# A minibinder on the helix and strand edge of a DUF4388 protein

The surface covered by the binder lay near the C-terminus of a DUF4388 domain-containing protein from a Chloroflexota bacterium. It comprised one face of a helix, an adjoining strand and nearby loops. The 68-residue minibinder laid its first helix along the target's helix and paired its first strand with the target's strand. All structures and binding outcomes here were predicted by a model, and none was measured.

Target sequence: MPLQGNLQEMSLANLIQINCQEMRSAQLTLTRADQTGEIYFSDGQVVHATLGARRGEDAIYALLAWDDGTFVLDRDVPTPEKTIAAPWGALLLEGMKRVAESPAALTEEADMRPDALAQLRALNGVAGVVIAASDGIVLGADIPGSDGENEAAAAVFTGSSAEQLGQVLQLGTFGHGLVILKNKRLLILPQPDRYVGLVLGENASPTIVANAASDALK

Starting binder: SKKEKVKEIVERLKKFNKKYIKKTDIEELLKSKKKEVIIIFDYYDGKDYDKGKLKGSIILIFTYNDND

Structure prediction before any mutation:
């Protein structure tokens, strides 16, 4: 019978510590947005892990940076490989050190689509644009006075939460979301493998802008 | 349960808005009579976002105060 929960309430570091103390074979599956990670335990140690193309210790370090998502633990699942020999305490120490160092300083990804960003920014009623990967990486931004990091986080976290709510409540396909603060509105559009955030002009119609943006993104 | 999953997601959204929205936006919210963040999600039939056939909406209203 699998144990399941979320990473906001029980950190991956705690899950690794607990499962290694149990000394049993197990598979821990972690899901955040469209990413799935797997961690395998055997004889009180972490023996294998994957996250997309990452394998072994690198997968563990990437997964330790996750502060949300869900997990499922399946007991008595044998590992398909042994790619990790380090003790679990050493993995946690190194992982926490890497999380404390900025991941943005370690990566140089600028997979922007300049024509899409410019098209969205040019739409009537759009005062700013951010395009964010499902994992929160800014793929492009054009927001006056901002590098787009906060807006990207808002688009991804709010958009993924909307998709989860729609699934739980059986409401169909998430079309767009709108976050209303006192002095600003952020329109959120889901795309395949990413989210688009649009800062709306003061008098812009959210529905008109959402339709125009959807047409531009086809 | 479905109800518990909904509550979990909603509470996570509330915490996120407080943590990641710019501090000045939250301070302005707390100064006003209306200390609310409103979030609206629209859902449609089909996977191609047919805007002519709205299936449903979710409206979330988060209230903040100095002790939140």
């Amino acid at each position: 019978m699998p144990l399941q929960g979320n990473l906001q309430e029980m950190s991956l570091a705690n899950l690794i510590q607990i499962n290694c103390q149990e000394m049993r074979s197990a598979q821990l599956t972690l899901t955040r947005a469209d990413q799935t990670g797997e961690i395998y335990f055997s004889d009180g140690q972490v023996v294998h892990a994957t996250l997309g193309a990452r394998r072994g210790e690198d997968a563990i370090y990437a997964l330790l940076a996750w502060d949300d998502g869900t997990f499922v633990l399946d007991r008595d699942v044998p590992t398909p490989e042994k790619t990790i020999a380090a003790p679990w305490g050493a993995l946690l120490l190194e992982g926490m050190k890497r999380v404390a160092e900025s991941p943005a300083a370690l990566t140089e990804e600028a997979d922007m689509r300049p024509d899409a960003l410019a098209q969205l920014r040019a739409l009537n009623g759009v005062a700013g644009v951010v395009i964010a990967a499902s994992d929160g990486i800014v793929l492009g931004a054009d927001i006056p006075g901002s590098d787009g990091e906060n807006e990207a986080a808002a688009a991804v976290f709010t958009g993924s939460s909307a998709e989860q709510l729609g699934q739980v409540l059986q409401l169909g396909t998430f079309g767009h979301g709108l976050v209303i603060l006192k002095n600003k509105r952020l329109l959120i559009l889901p795309q395949p493998d990413r989210y688009v955030g649009l800062v709306l002009g003061e008098n812009a119609s959210p529905t008109i802008v959402a339709n125009a943006a959807s047409d531009a993104l086809k | 349960s479905k109800k518990e999953k909904v509550k979990e997601i909603v509470e996570r959204l509330k915490k996120f808005n407080k943590k990641y929205i710019k501090k000045t936006d939250i301070e302005e919210l707390l100064k006003s009579k209306k200390k609310e963040v409103i979030i609206i999600f629209d859902y449609y039939d089909g996977k191609d976002y047919d805007k002519g056939k709205l299936k449903g909406s979710i409206i979330l209203i988060f209230t903040y105060n100095d002790n939140d």

Each mutant was compared with the parent, the best design up to that point. Residues numbered 150 and above belong to the target; the others belong to the binder unless stated.

## The binder's two strands

With E36Y, predicted binding moved downward from that of the parent. E36, early in the first strand, had only grazed I180, and the tyrosine mutant could not be placed confidently on the target. So faint a contact did not explain the loss, and the parent was kept.

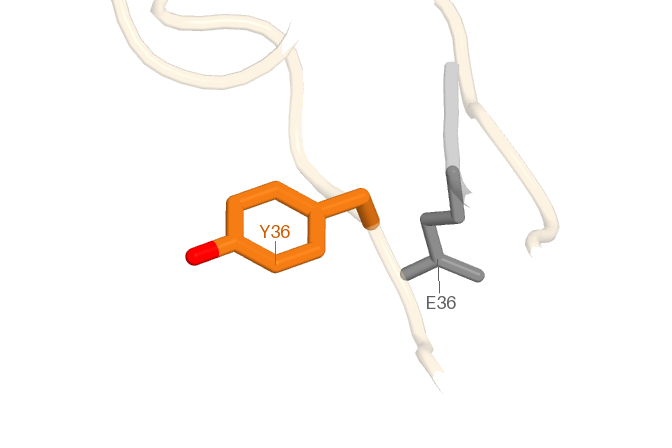
E36Y is laid onto the parent's pose with no target residue near enough to draw; close-ups show old side chains in gray, new ones in orange and target residues in blue. These views use one predicted model apiece and draw its polar contacts as dashes; a bond that most other predictions lack is treated as absent in the text.

After I61N, the binder showed a predicted gain in affinity and became the parent. Neither residue at this second-strand position held a steady target contact, but the pose shifted. Y20 came to rest on A154 and L181 and K23 on N150, while K2 left L169. The benefit was probably indirect, through a reseating of the first helix.

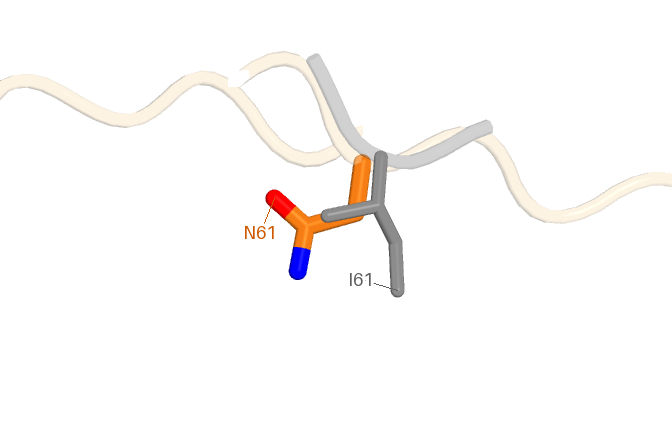
I61N is shown with no target residue in drawing range.

For G56I, S57I and D68N together, modelled affinity was greatly lowered, and the mutant was discarded. Neither the two second-strand residues nor the terminal D68 had touched the target steadily, and the mutant had no reliable pose. Contacts therefore offered no explanation.

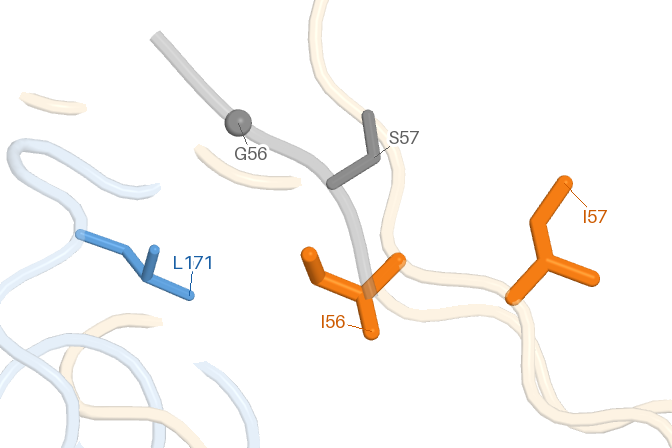
S57I and G56I are laid onto the parent's pose near target L171.

## The first helix and the rim

The predicted outcome of F16W, E28D and V37T was a loss of affinity, so the parent stayed. In an altered pose, W16 retained F16's contacts with A154 and F157 but lost A153. The shorter D28, in the second helix, lacked E28's hydrogen bond to N183. At first-strand position 37, valine had lain against L181, whereas the more polar threonine only brushed L165 and L171. Any of these changes could have contributed.

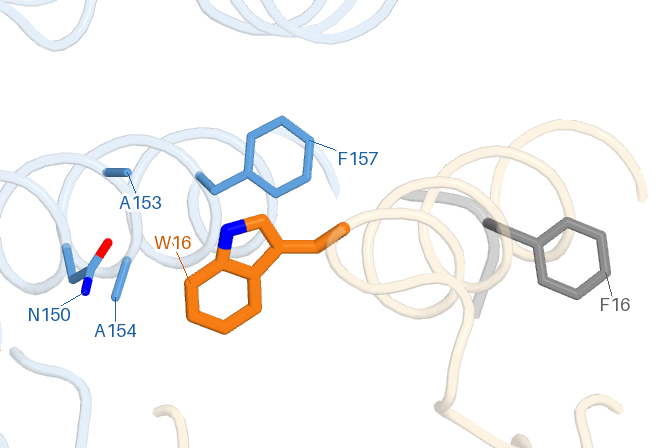
F16W is shown in the new pose with target N150, A153, A154 and F157.

S32N moved computed binding neither up nor down and was not retained. This loop serine had no steady contact in the parent, and asparagine merely skimmed K182, apparently too little to matter.

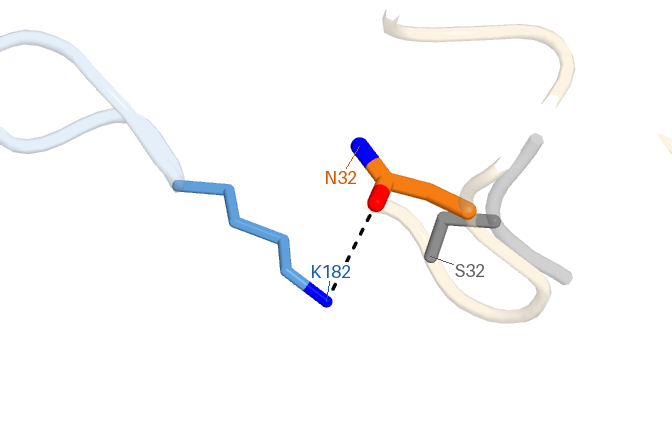
S32N is shown in the new pose beside target K182.

After N17Y, S32N and L60F, the model showed a gain in affinity, and all three passed into the new parent. In the first helix, N17 had scarcely reached T158 and V179; tyrosine hydrogen-bonded to the former and packed against the latter, suiting a site both polar and hydrophobic. In the second strand, F60 reached L165, which leucine had not. I40 also gained L178, while L13 lost S161 and K23 lost N150. N32 made no steady contact and had been neutral alone, so one or both aromatic residues probably supplied the gain.

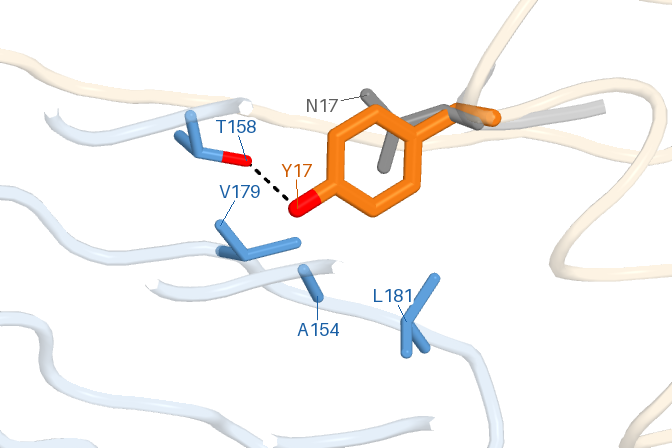
N17Y is shown among target A154, T158, V179 and L181.

With K35Q, predicted affinity was raised, and this mutant became the parent. K35, at the start of the first strand, had no steady contact, while glutamine lightly touched K182. Removing a positive charge near a target lysine may have helped more than the touch itself.

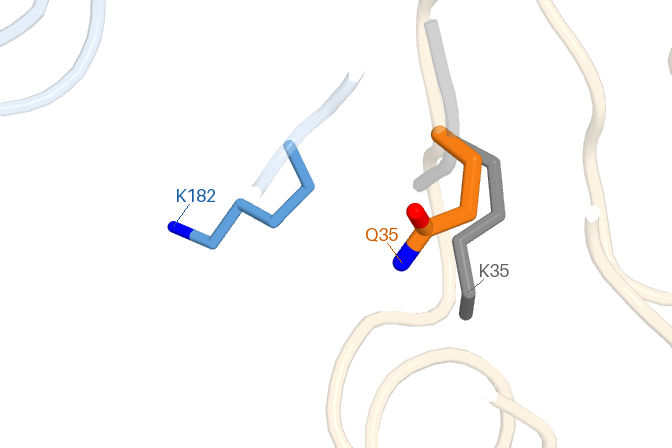
K35Q is shown in the new pose beside target K182.

## The sheet and its flanks

K2R, I40V and I58M yielded no change in predicted affinity and were not adopted. R2 lay on V168 as lysine had. The smaller V40 kept the backbone hydrogen bond to L178 but lost the packing against it, while the flexible M58 added L169 to isoleucine's contacts with L165 and L171. K33 also drew near the like-charged K182. Small gains and losses may have cancelled.

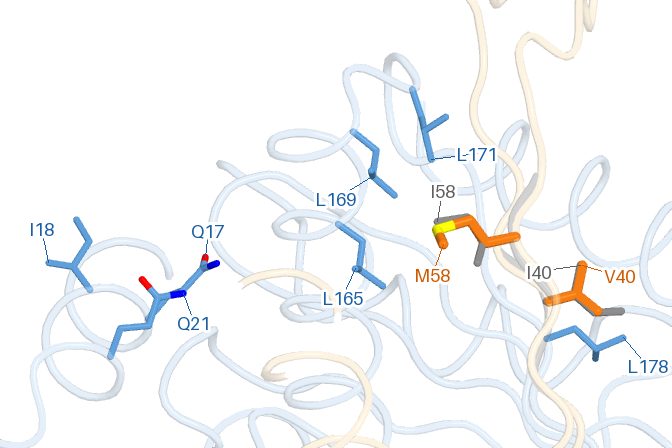
I40V and I58M are shown with target Q17, I18, Q21, L165, L169, L171 and L178.

With V37S, Y49E and L54N, modelled binding moved sharply downward, leaving the parent in place. Serine gave up V37's packing on L181, and glutamate lost the loop residue Y49's faint touch on G175. Second-strand position 54 had no steady contact either way, and L13 lost T158. As with threonine, a polar residue at 37 accompanied a loss, although neither substitution was tested alone.

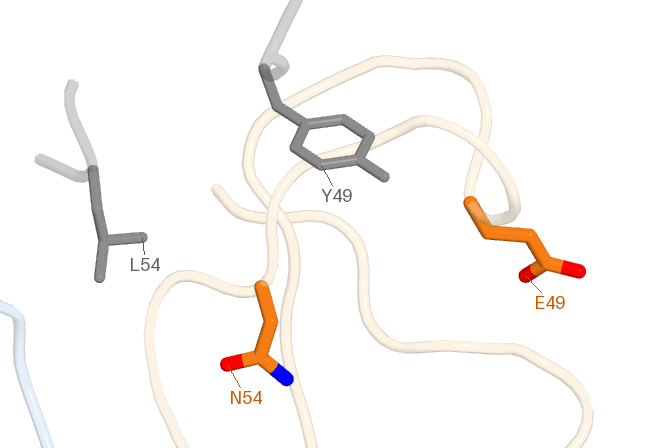
Y49E and L54N are shown in the new pose with no target residue close enough to draw.

After S57I alone, the binder showed parity with the parent in predicted affinity, and serine was kept. Neither residue steadily touched the target, although F41 gained G177. S57I by itself was thus an unlikely cause of the earlier triple mutant's large loss.

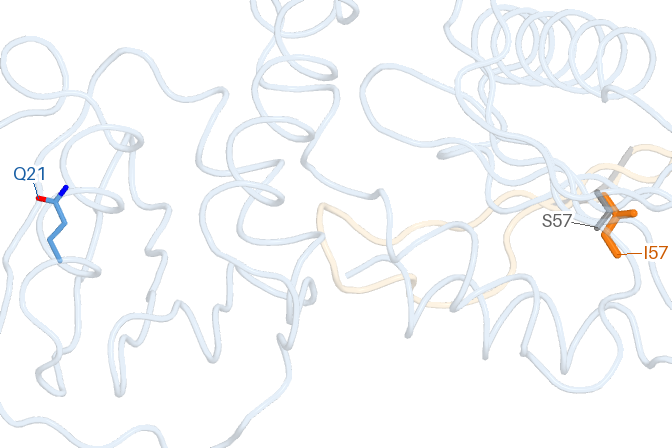
S57I is shown near target Q21.

With E36K, computed affinity was neither raised nor lowered, so the parent stood. Lysine grazed I180 and L181 as glutamate had, and also K182. Nearby, E27 formed a salt bridge with K182 while E28 lost its packing there. Tolerance of a charge reversal suggested that tyrosine's earlier cost had not come from removing the negative charge.

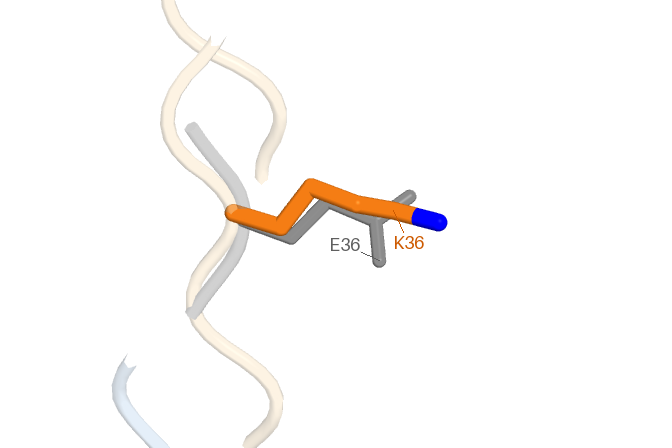
E36K is shown in the new pose without any target residue in drawing range.

## The helical face and its neighbors

For I9T, F16N and Y17E, the prediction was a large loss of affinity, and the mutant was dropped. In the parent's first helix, I9 had covered S161, Q164 and L165; F16 had covered A153, A154 and F157; and Y17 had engaged A154, V179 and T158. No dependable pose remained. Smaller, more polar side chains probably stripped away too much hydrophobic surface.

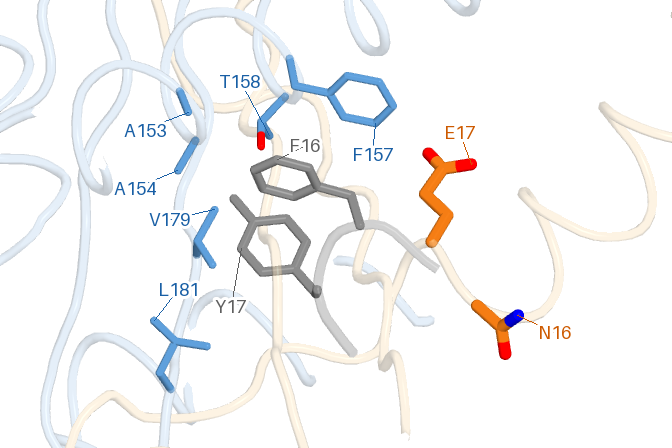
Y17E and F16N are laid onto the parent's pose among target A153, A154, F157, T158, V179 and L181.

L30V left predicted binding where it was and was not carried forward. Neither leucine nor the smaller valine at this second-helix position made steady contact with the target.

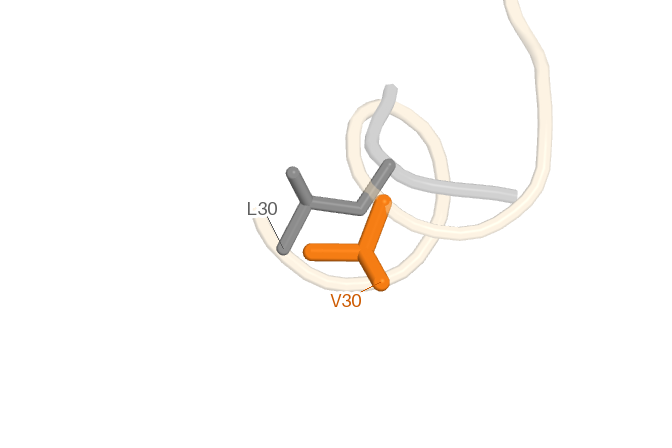
L30V is shown with no target residue near enough to draw.

After E36K, L54K and G56I, the binder showed a computed gain in affinity and became the parent. K36 touched I180 and L181 as lightly as glutamate had. Positions 54 and 56, previously without steady contacts, joined the interface: K54 lay against L171, presumably through its aliphatic stem, and I56 against L165 and L171. K55 and I58 gave up their contacts with these leucines, while I21 gained L181, K23 gained N150 and F41 gained G177. Since E36K alone had been neutral, second-strand repacking was the likelier cause. G56I had also appeared in a much poorer mutant, so its effect could not be separated from its context.

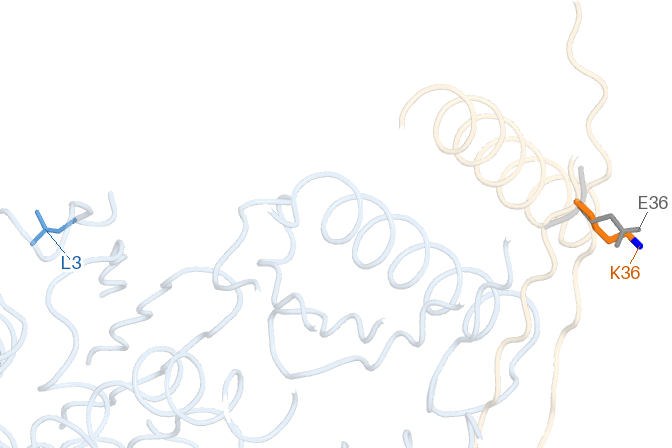
E36K is shown near target L3.

With R12E, E28Q and D42A, modelled affinity was lowered, and the parent was retained. R12, in the first helix, had lain across F157, which glutamate hardly reached. Q28 lost E28's packing on K182. In the first strand, A42 kept the backbone bonds to G175 and H176 and the packing on H176, but lacked aspartate's additional hydrogen bond to it. I58 gained L171 and F60 gained L165, but the I21–L181, K23–N150 and D25–N183 contacts disappeared. The cost may have been spread over several sites.

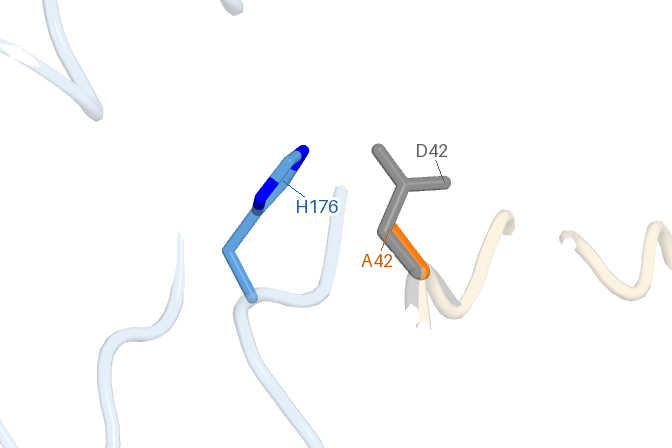
D42A is shown beside target H176.

The predicted result of V6W, L13E and F16I was a large loss of affinity, and the mutant was set aside. Along the first helix, V6 had fitted against L165 and L169, L13 against F157, T158 and S161, and F16 against A153, A154 and F157. The mutant could not be positioned with confidence. Crowding at 6, a buried charge at 13 and the missing ring at 16 were all plausible causes.

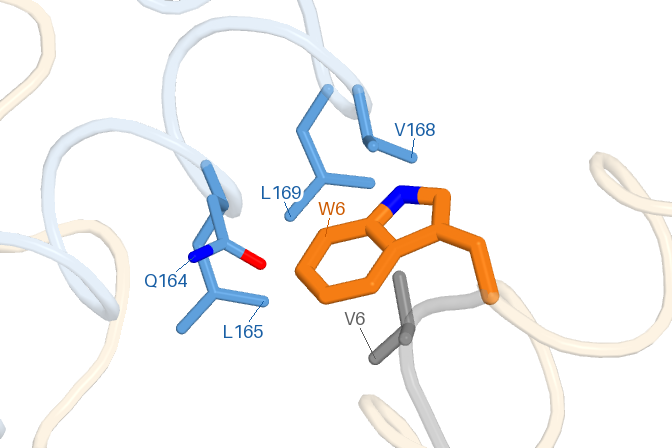
V6W is laid onto the parent's pose among target Q164, L165, V168 and L169.

With L13F, Y20F and I21A, all in the first helix, predicted binding moved downward, and the parent remained. F13 kept leucine's partners F157, T158 and S161, and F20 kept tyrosine's N150, A154 and L181. Alanine only just reached L181, against which I21 had packed, while I9 lost S161 and K23 lost N150. Shortening residue 21 was the most visible defect, but it was not isolated.

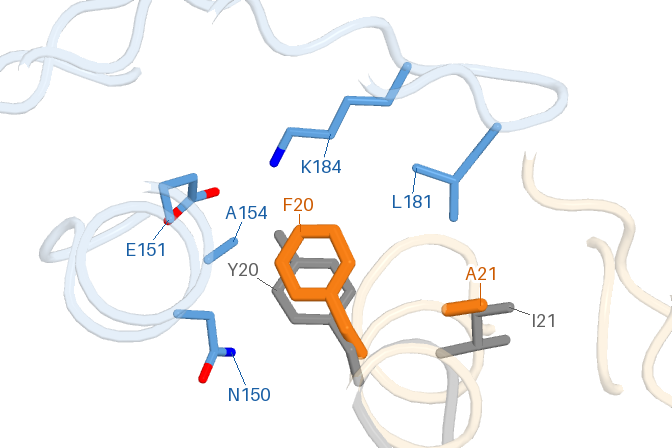
Y20F and I21A are shown with target N150, E151, A154, L181 and K184.

## The whole interface

The best design was the mutant that added E36K, L54K and G56I to the inherited I61N, N17Y, S32N, L60F and K35Q. It was predicted to bind far better than the starting design, through a confidently modelled interface.

Final binder: SKKEKVKEIVERLKKFYKKYIKKTDIEELLKNKKQKVIIIFDYYDGKDYDKGKKKISIIFNFTYNDND

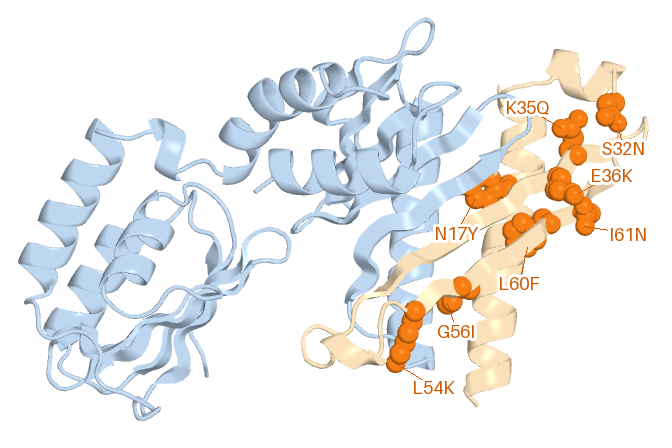
The final complex is shown with the target in pale blue, the binder in pale orange and side chains differing from the start as orange spheres.

The predictions favored a continuous hydrophobic stripe along the target's helix, with aliphatic residues at binder positions 6, 9 and 13 and phenylalanine at 16. Tyrosine at 17 bridged T158 and V179, while Y20, I21 and V37 covered L181. Binder residues 38, 40, 42 and 44 paired through their backbones with the target's strand, and the aromatic F41 and Y43 lay between that strand and the helix. The hydrocarbon portions of K54 and I56 covered L171, with I56 also reaching L165. At the rim, the model preferred glutamine to lysine at 35, near K182, and away from the target it preferred asparagine to isoleucine at 61.

The predictions disfavored tyrosine at 36. They also disfavored mutants that made the helical stripe polar, weakened packing on L181, replaced F16, or replaced R12, E28 and D42 together, though these lessons rested on combined substitutions.